Binder substitutions against an NblA family protein

The target was a phycobilisome degradation NblA family protein from Cyanophyceae.

Target sequence: MGVIHELVEKTLDTGYLTLETEKQLRKLLQTTKYSQEDFEAFIQLQNAAVDGLVKQESRELLQTM

Starting binder sequence: MTVEEFAESADEYRDEIVRILRKLLAEGKITPKEAAELGAKLVREKHELTKKDHEKLGEPPSRYLHGFYFTMTLGVIQVLPSKESRKLFKKLLQ

All structures and binding outcomes here were computed, and none was measured experimentally.

1. With R14M+L74F, predicted affinity was essentially preserved. Binder position 14, in helix 1, gave up a salt bridge to target E22 but also shed a like charge near target R26, changes that may have offset each other. In helix 3, F74 traded contact with target Q56 for hydrophobic packing against L17, F42 and L45. The starting binder remained the reference, meaning the best design so far.

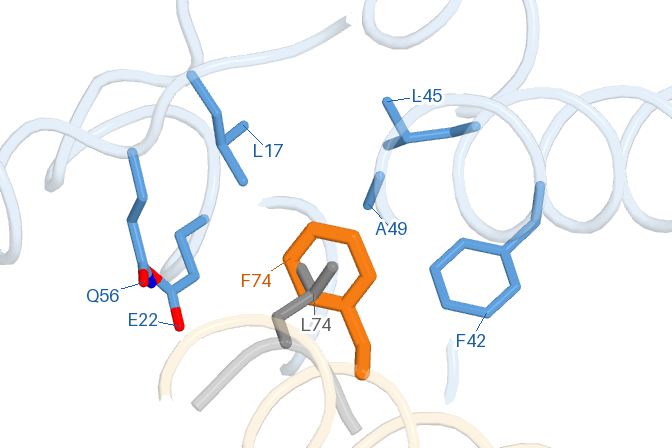
L74F beside target L17, E22, F42, L45 and Q56, with the old side chain gray, the new one orange and target residues blue. Only one of the repeated predictions is pictured each time, with dashes for its possible hydrogen bonds; the text counts only contacts that most of the models share.

2. As a result of F68A, predicted affinity increased sharply, and this design became the reference. Both side chains at this helix 3 position only grazed target Q30, so direct contact does not explain the gain. Removing the ring may have let the binder settle differently: its D11 gained a hydrogen bond to target Q30, and its Y64 met target T31.

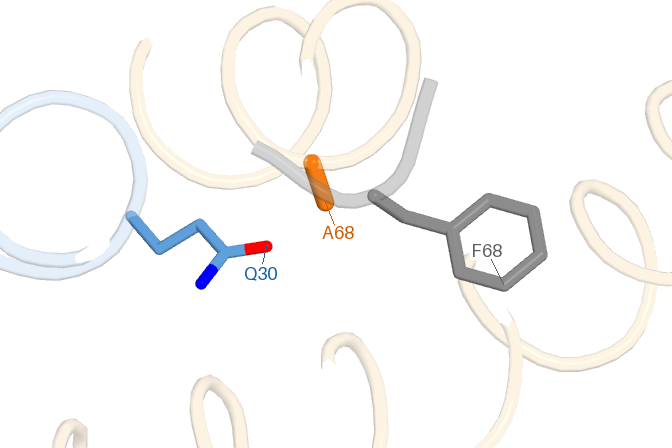
F68A beside target Q30.

3. Between the reference and G67L+Q78N, the better predicted binder was the reference, by far. In helix 3, the G67 backbone had hydrogen-bonded to target Y34, and Q78 to target S58 and R59. The variant could not be placed reliably on the target. Leucine may have crowded a spot where glycine allowed close approach, but either substitution could have been responsible.

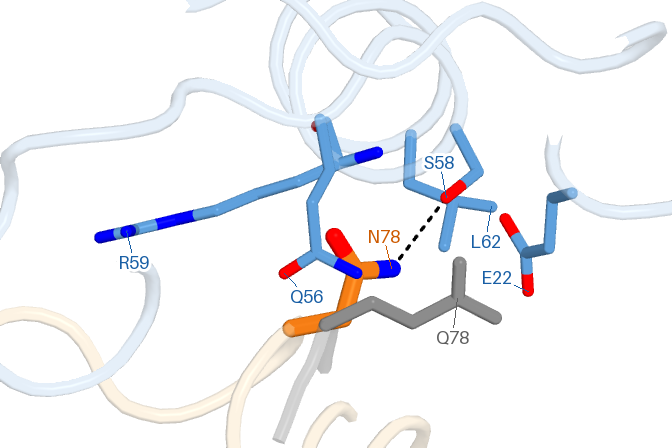
Q78N beside target Q56, S58 and R59.

4. Predicted binding deteriorated after D11W+R63F. In helix 1, D11 had formed a salt bridge with target R26 and a hydrogen bond with Q30, whereas tryptophan merely rested against R26. In helix 3, F63 kept the bond from its backbone to target Y34 but lacked arginine's side-chain bond. Exchanging polar partners for bulk plausibly cost the pair.

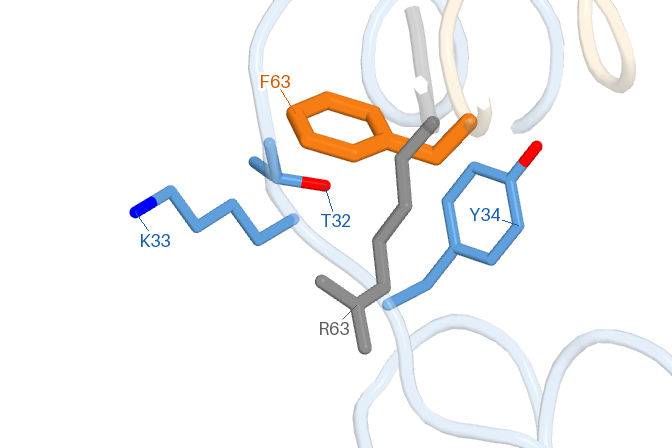
R63F beside target T32, K33 and Y34.

5. For R22M+R86W, the computed verdict was a severely impaired binder, with no dependable bound structure. Binder R22, in helix 1, had leaned on target L62, while R86, in helix 4, had hydrogen-bonded to the backbone of target A49 and V50. Tryptophan would struggle to reproduce those bonds, although its effect was not isolated.

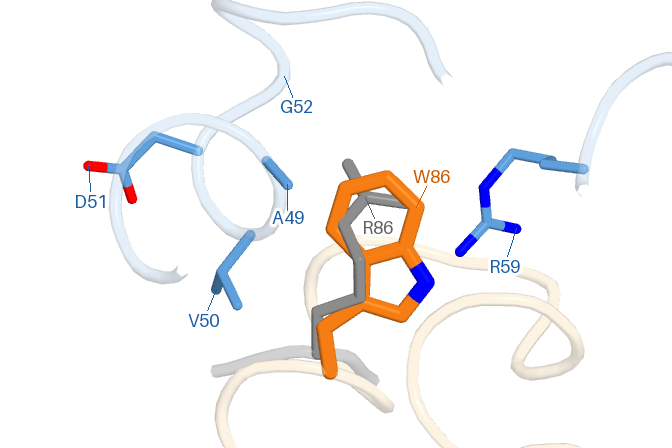
R86W beside target A49, V50, D51 and R59.

6. The A68L+L74F change seemed to hurt predicted binding. Like alanine, binder L68 scarcely reached target Q30. Binder position 74 shifted from target F42 to L17, Q46 and A49, and the hydrogen bond between binder D11 and target Q30 disappeared. Restoring bulk at 68 may have undone part of alanine's benefit, but F74 could also have contributed.

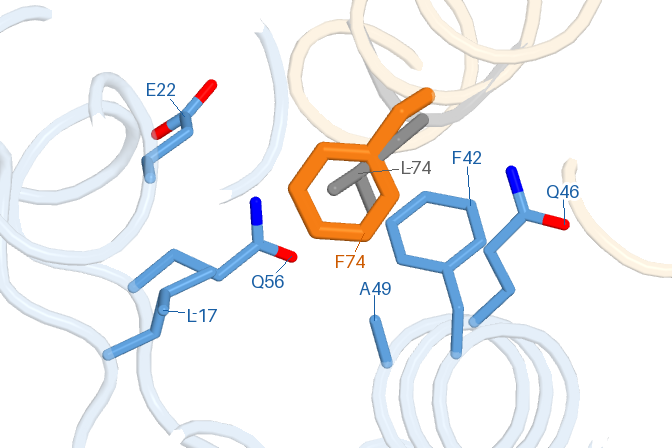
L74F beside target L17, F42, Q46 and A49.

7. Where V3R+R63I was introduced, predicted affinity slipped. V3, in helix 1, had sat against target T31, and arginine instead brought a positive charge near target K33, a likely repulsion. Binder I63 still contacted target K33 and Y34, but its side chain could not hydrogen-bond. Either change might explain the decline.

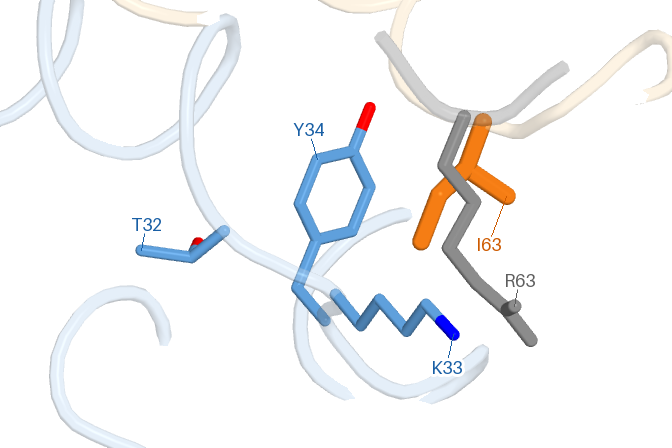
R63I beside target T32, K33 and Y34.

8. As a result of I77F alone, predicted affinity fell steeply. This helix 3 isoleucine had nestled against target Q46, A49 and V50, with its backbone bonded to target R59. No trustworthy complex emerged with phenylalanine, suggesting that the site suited a compact, branched side chain and lacked room for a ring.

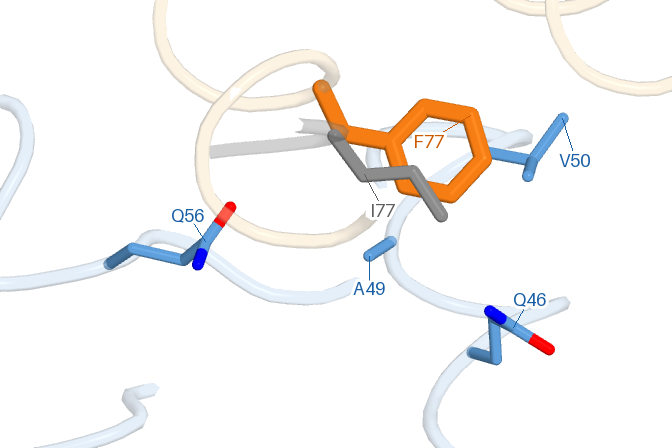
I77F beside target Q46, A49 and V50.

9. Of the reference and F70L+L80K, the reference was predicted to bind much better. F70, in helix 3, had covered the hydrophobic target residues F39, F42 and I43, while the binder's loop residue L80 just brushed target R59. The variant's position on the target was uncertain, so reduced coverage by leucine and repulsion between lysine and R59 remained only possibilities.

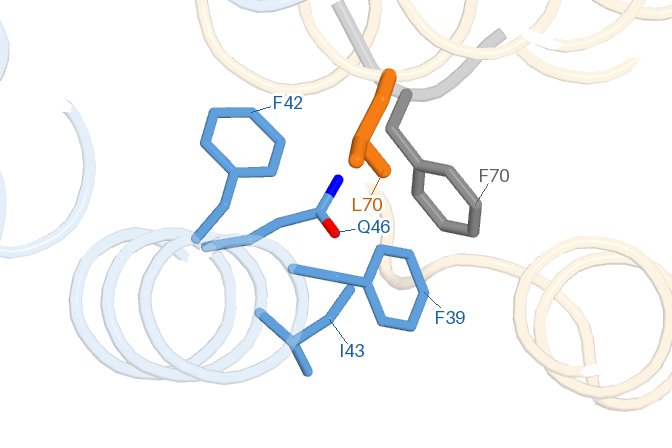
F70L beside target F39, F42, I43 and Q46.

10. Modelled binding deteriorated greatly after F70S+T71R, leaving no convincing bound arrangement. Serine was probably too small to cover the patch beneath binder F70. Its neighbor T71 had fitted against target R26, L29 and Q30, hydrogen-bonding to the last, and arginine there could have added both crowding and charge repulsion.

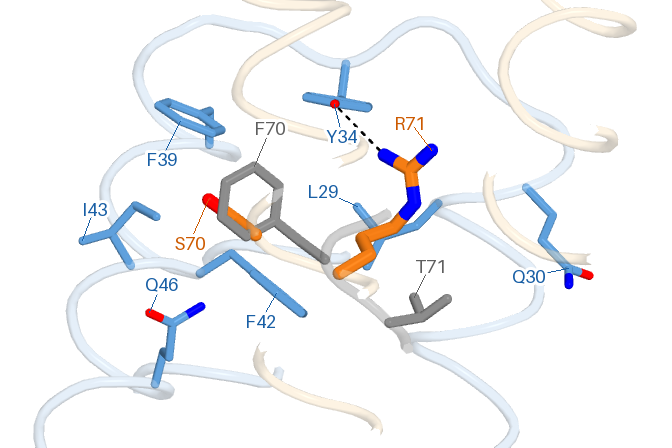
F70S+T71R beside target L29, Q30, F39, F42 and I43.

11. The computed verdict on R63S+F70Q was a much improved binder, which became the reference. Binder Q70 retained the packing against target F39, F42 and I43 and added hydrogen bonds to target Q46. Binder S63 bonded to the backbone of target T32 while staying against Y34. Glutamine apparently combined sufficient reach with a useful polar tip, though the gain belonged to the pair.

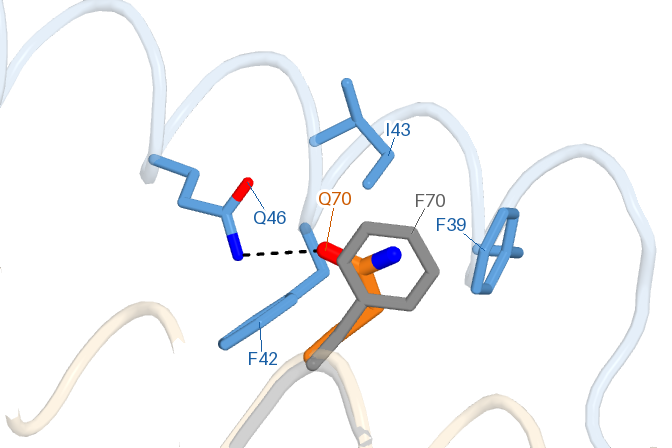
F70Q beside target F39, F42, I43 and Q46.

12. The V3R+Q70M change appeared to hurt predicted binding badly. Binder M70 still touched target F39 and F42 but lost I43 and the side-chain hydrogen bond to Q46. Binder R3 largely gave up valine's contact with target T31. This fitted a role for glutamine's amide, but V3R had also appeared in an earlier unfavorable pair.

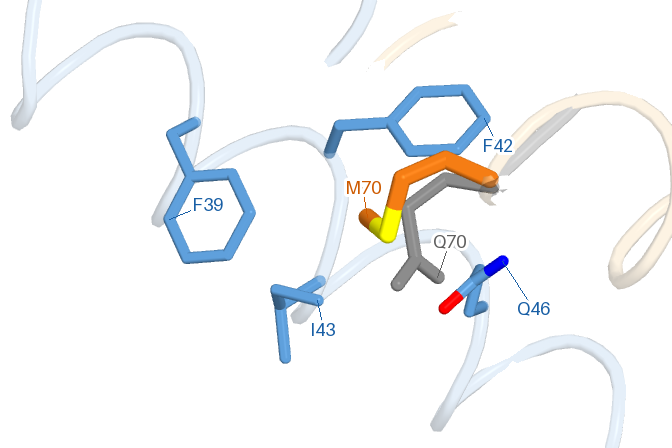
Q70M beside target F39, F42, I43 and Q46.

13. With R22H+Q78A, predicted affinity climbed, and both substitutions joined the reference. Binder H22 kept arginine's contact with target L62, hydrogen-bonded to its backbone and reached target M65. Binder A78 exchanged a hydrogen bond to target S58 for packing and a backbone bond with R59. Together, the shorter side chains may have let this target helix sit closer.

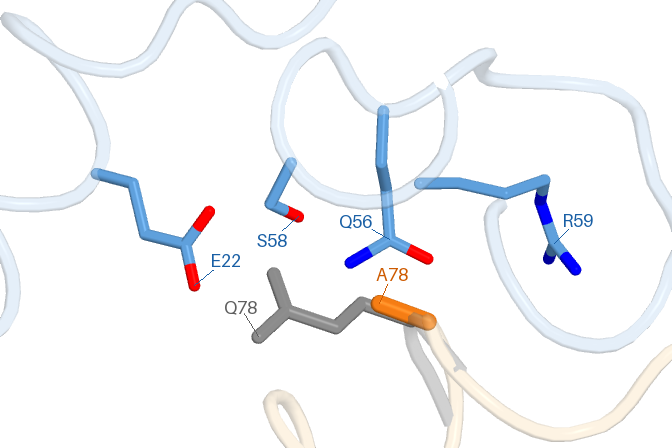
Q78A beside target Q56, S58 and R59.

14. Following S63Q+H66I, predicted affinity held, and the reference stayed unchanged. Binder Q63 lost serine's bond to target T32 but picked up contact with K33. In helix 3, I66 rested against target F39, which histidine had only skimmed. The extra hydrophobic contact brought no evident net benefit.

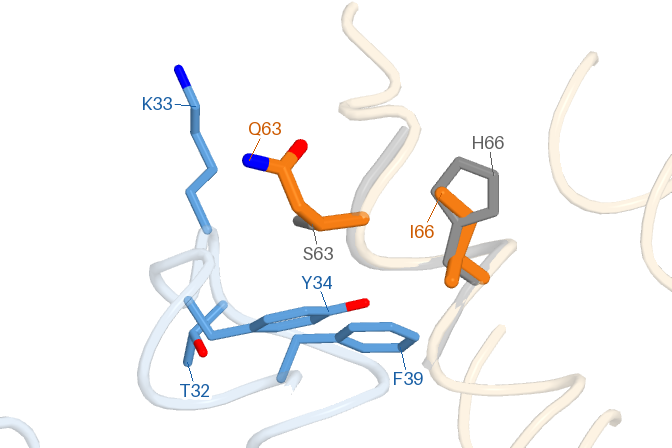
S63Q+H66I beside target T32, K33, Y34 and F39.

15. Between the reference and S63Q alone, neither was predicted to bind clearly better, so serine stayed. Position 63 kept its backbone bond to target Y34, and a new hydrogen bond from binder Y64 to target T31 may have compensated for the one lost to T32. Comparison with design 14 suggested that H66I was roughly neutral too.

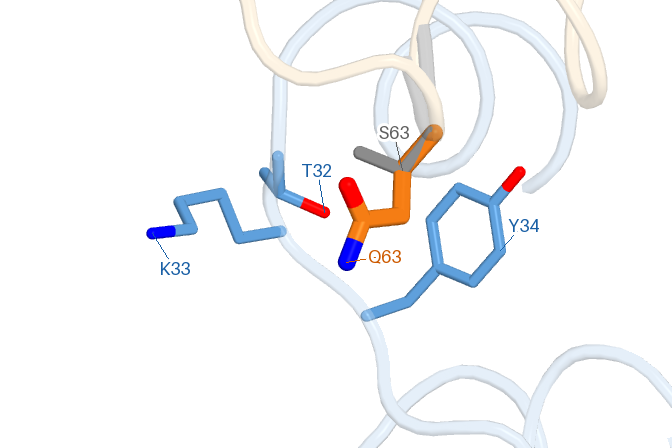
S63Q beside target T32, K33 and Y34.

16. Predicted binding remained comparable after R86K+K87I, and the pair was not adopted. In helix 4, K86 still lay against target V50 but lacked arginine's bonds to the A49 and V50 backbone, while I87 gave up a salt bridge to target D51. These interactions seemed dispensable here, so losing the R86 bonds alone probably did not explain design 5.

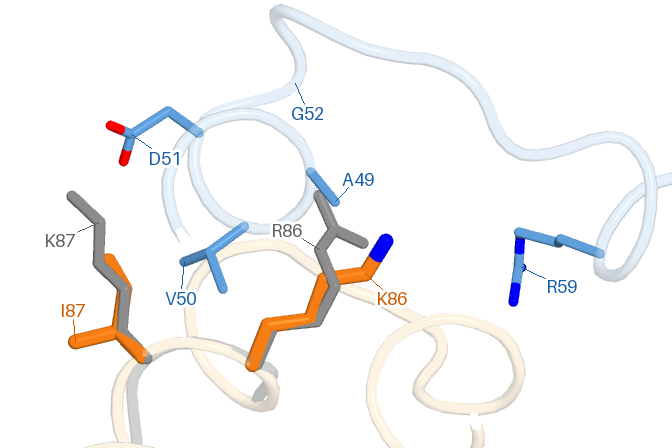
R86K+K87I beside target A49, V50 and D51.

The best design overall was design 13, which carried R22H+R63S+F68A+F70Q+Q78A. It had a confidently modelled interface and was predicted to bind far better than the starting binder.

Final sequence: MTVEEFAESADEYRDEIVRILHKLLAEGKITPKEAAELGAKLVREKHELTKKDHEKLGEPPSSYLHGAYQTMTLGVIAVLPSKESRKLFKKLLQ

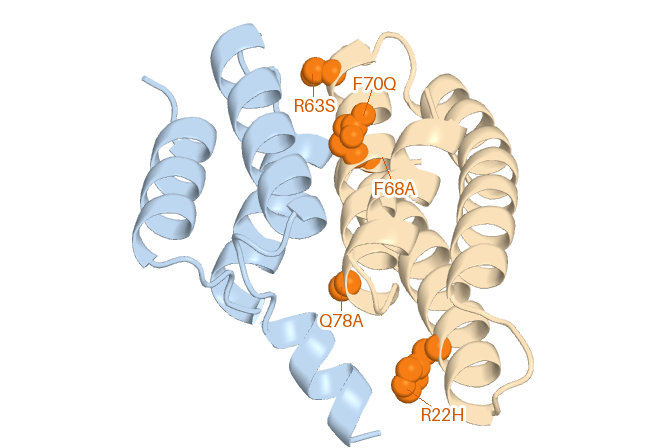
The final complex, with the target pale blue, the binder pale orange and side chains that differ from the start as orange spheres.

Against this target, the predictions favored an interface carried by binder helix 3. Glutamine at 70 covered target F39, F42 and I43 while bonding to Q46, isoleucine at 77 fitted against target A49 and V50, and T71 and L74 added packing. Small residues suited several surrounding binder positions: alanine at 68, the only gain traced to a single substitution, and, less certainly, glycine at 67 and alanine at 78. Position 63 accepted polar serine or glutamine about equally. From helix 1, the favored design offered valine at 3, aspartate at 11 opposite target R26, and histidine at 22 against target L62 and M65, while helix 4 tolerated losing some polar contacts.

The predictions most clearly disfavored phenylalanine at binder positions 68 and 77. On the weaker evidence of paired substitutions, they also argued against bulky hydrophobic residues at 11, 63, 67 and 86, against leucine, serine or methionine at 70, and against added positive charge at 3, 71 or 80, near the target's own basic residues.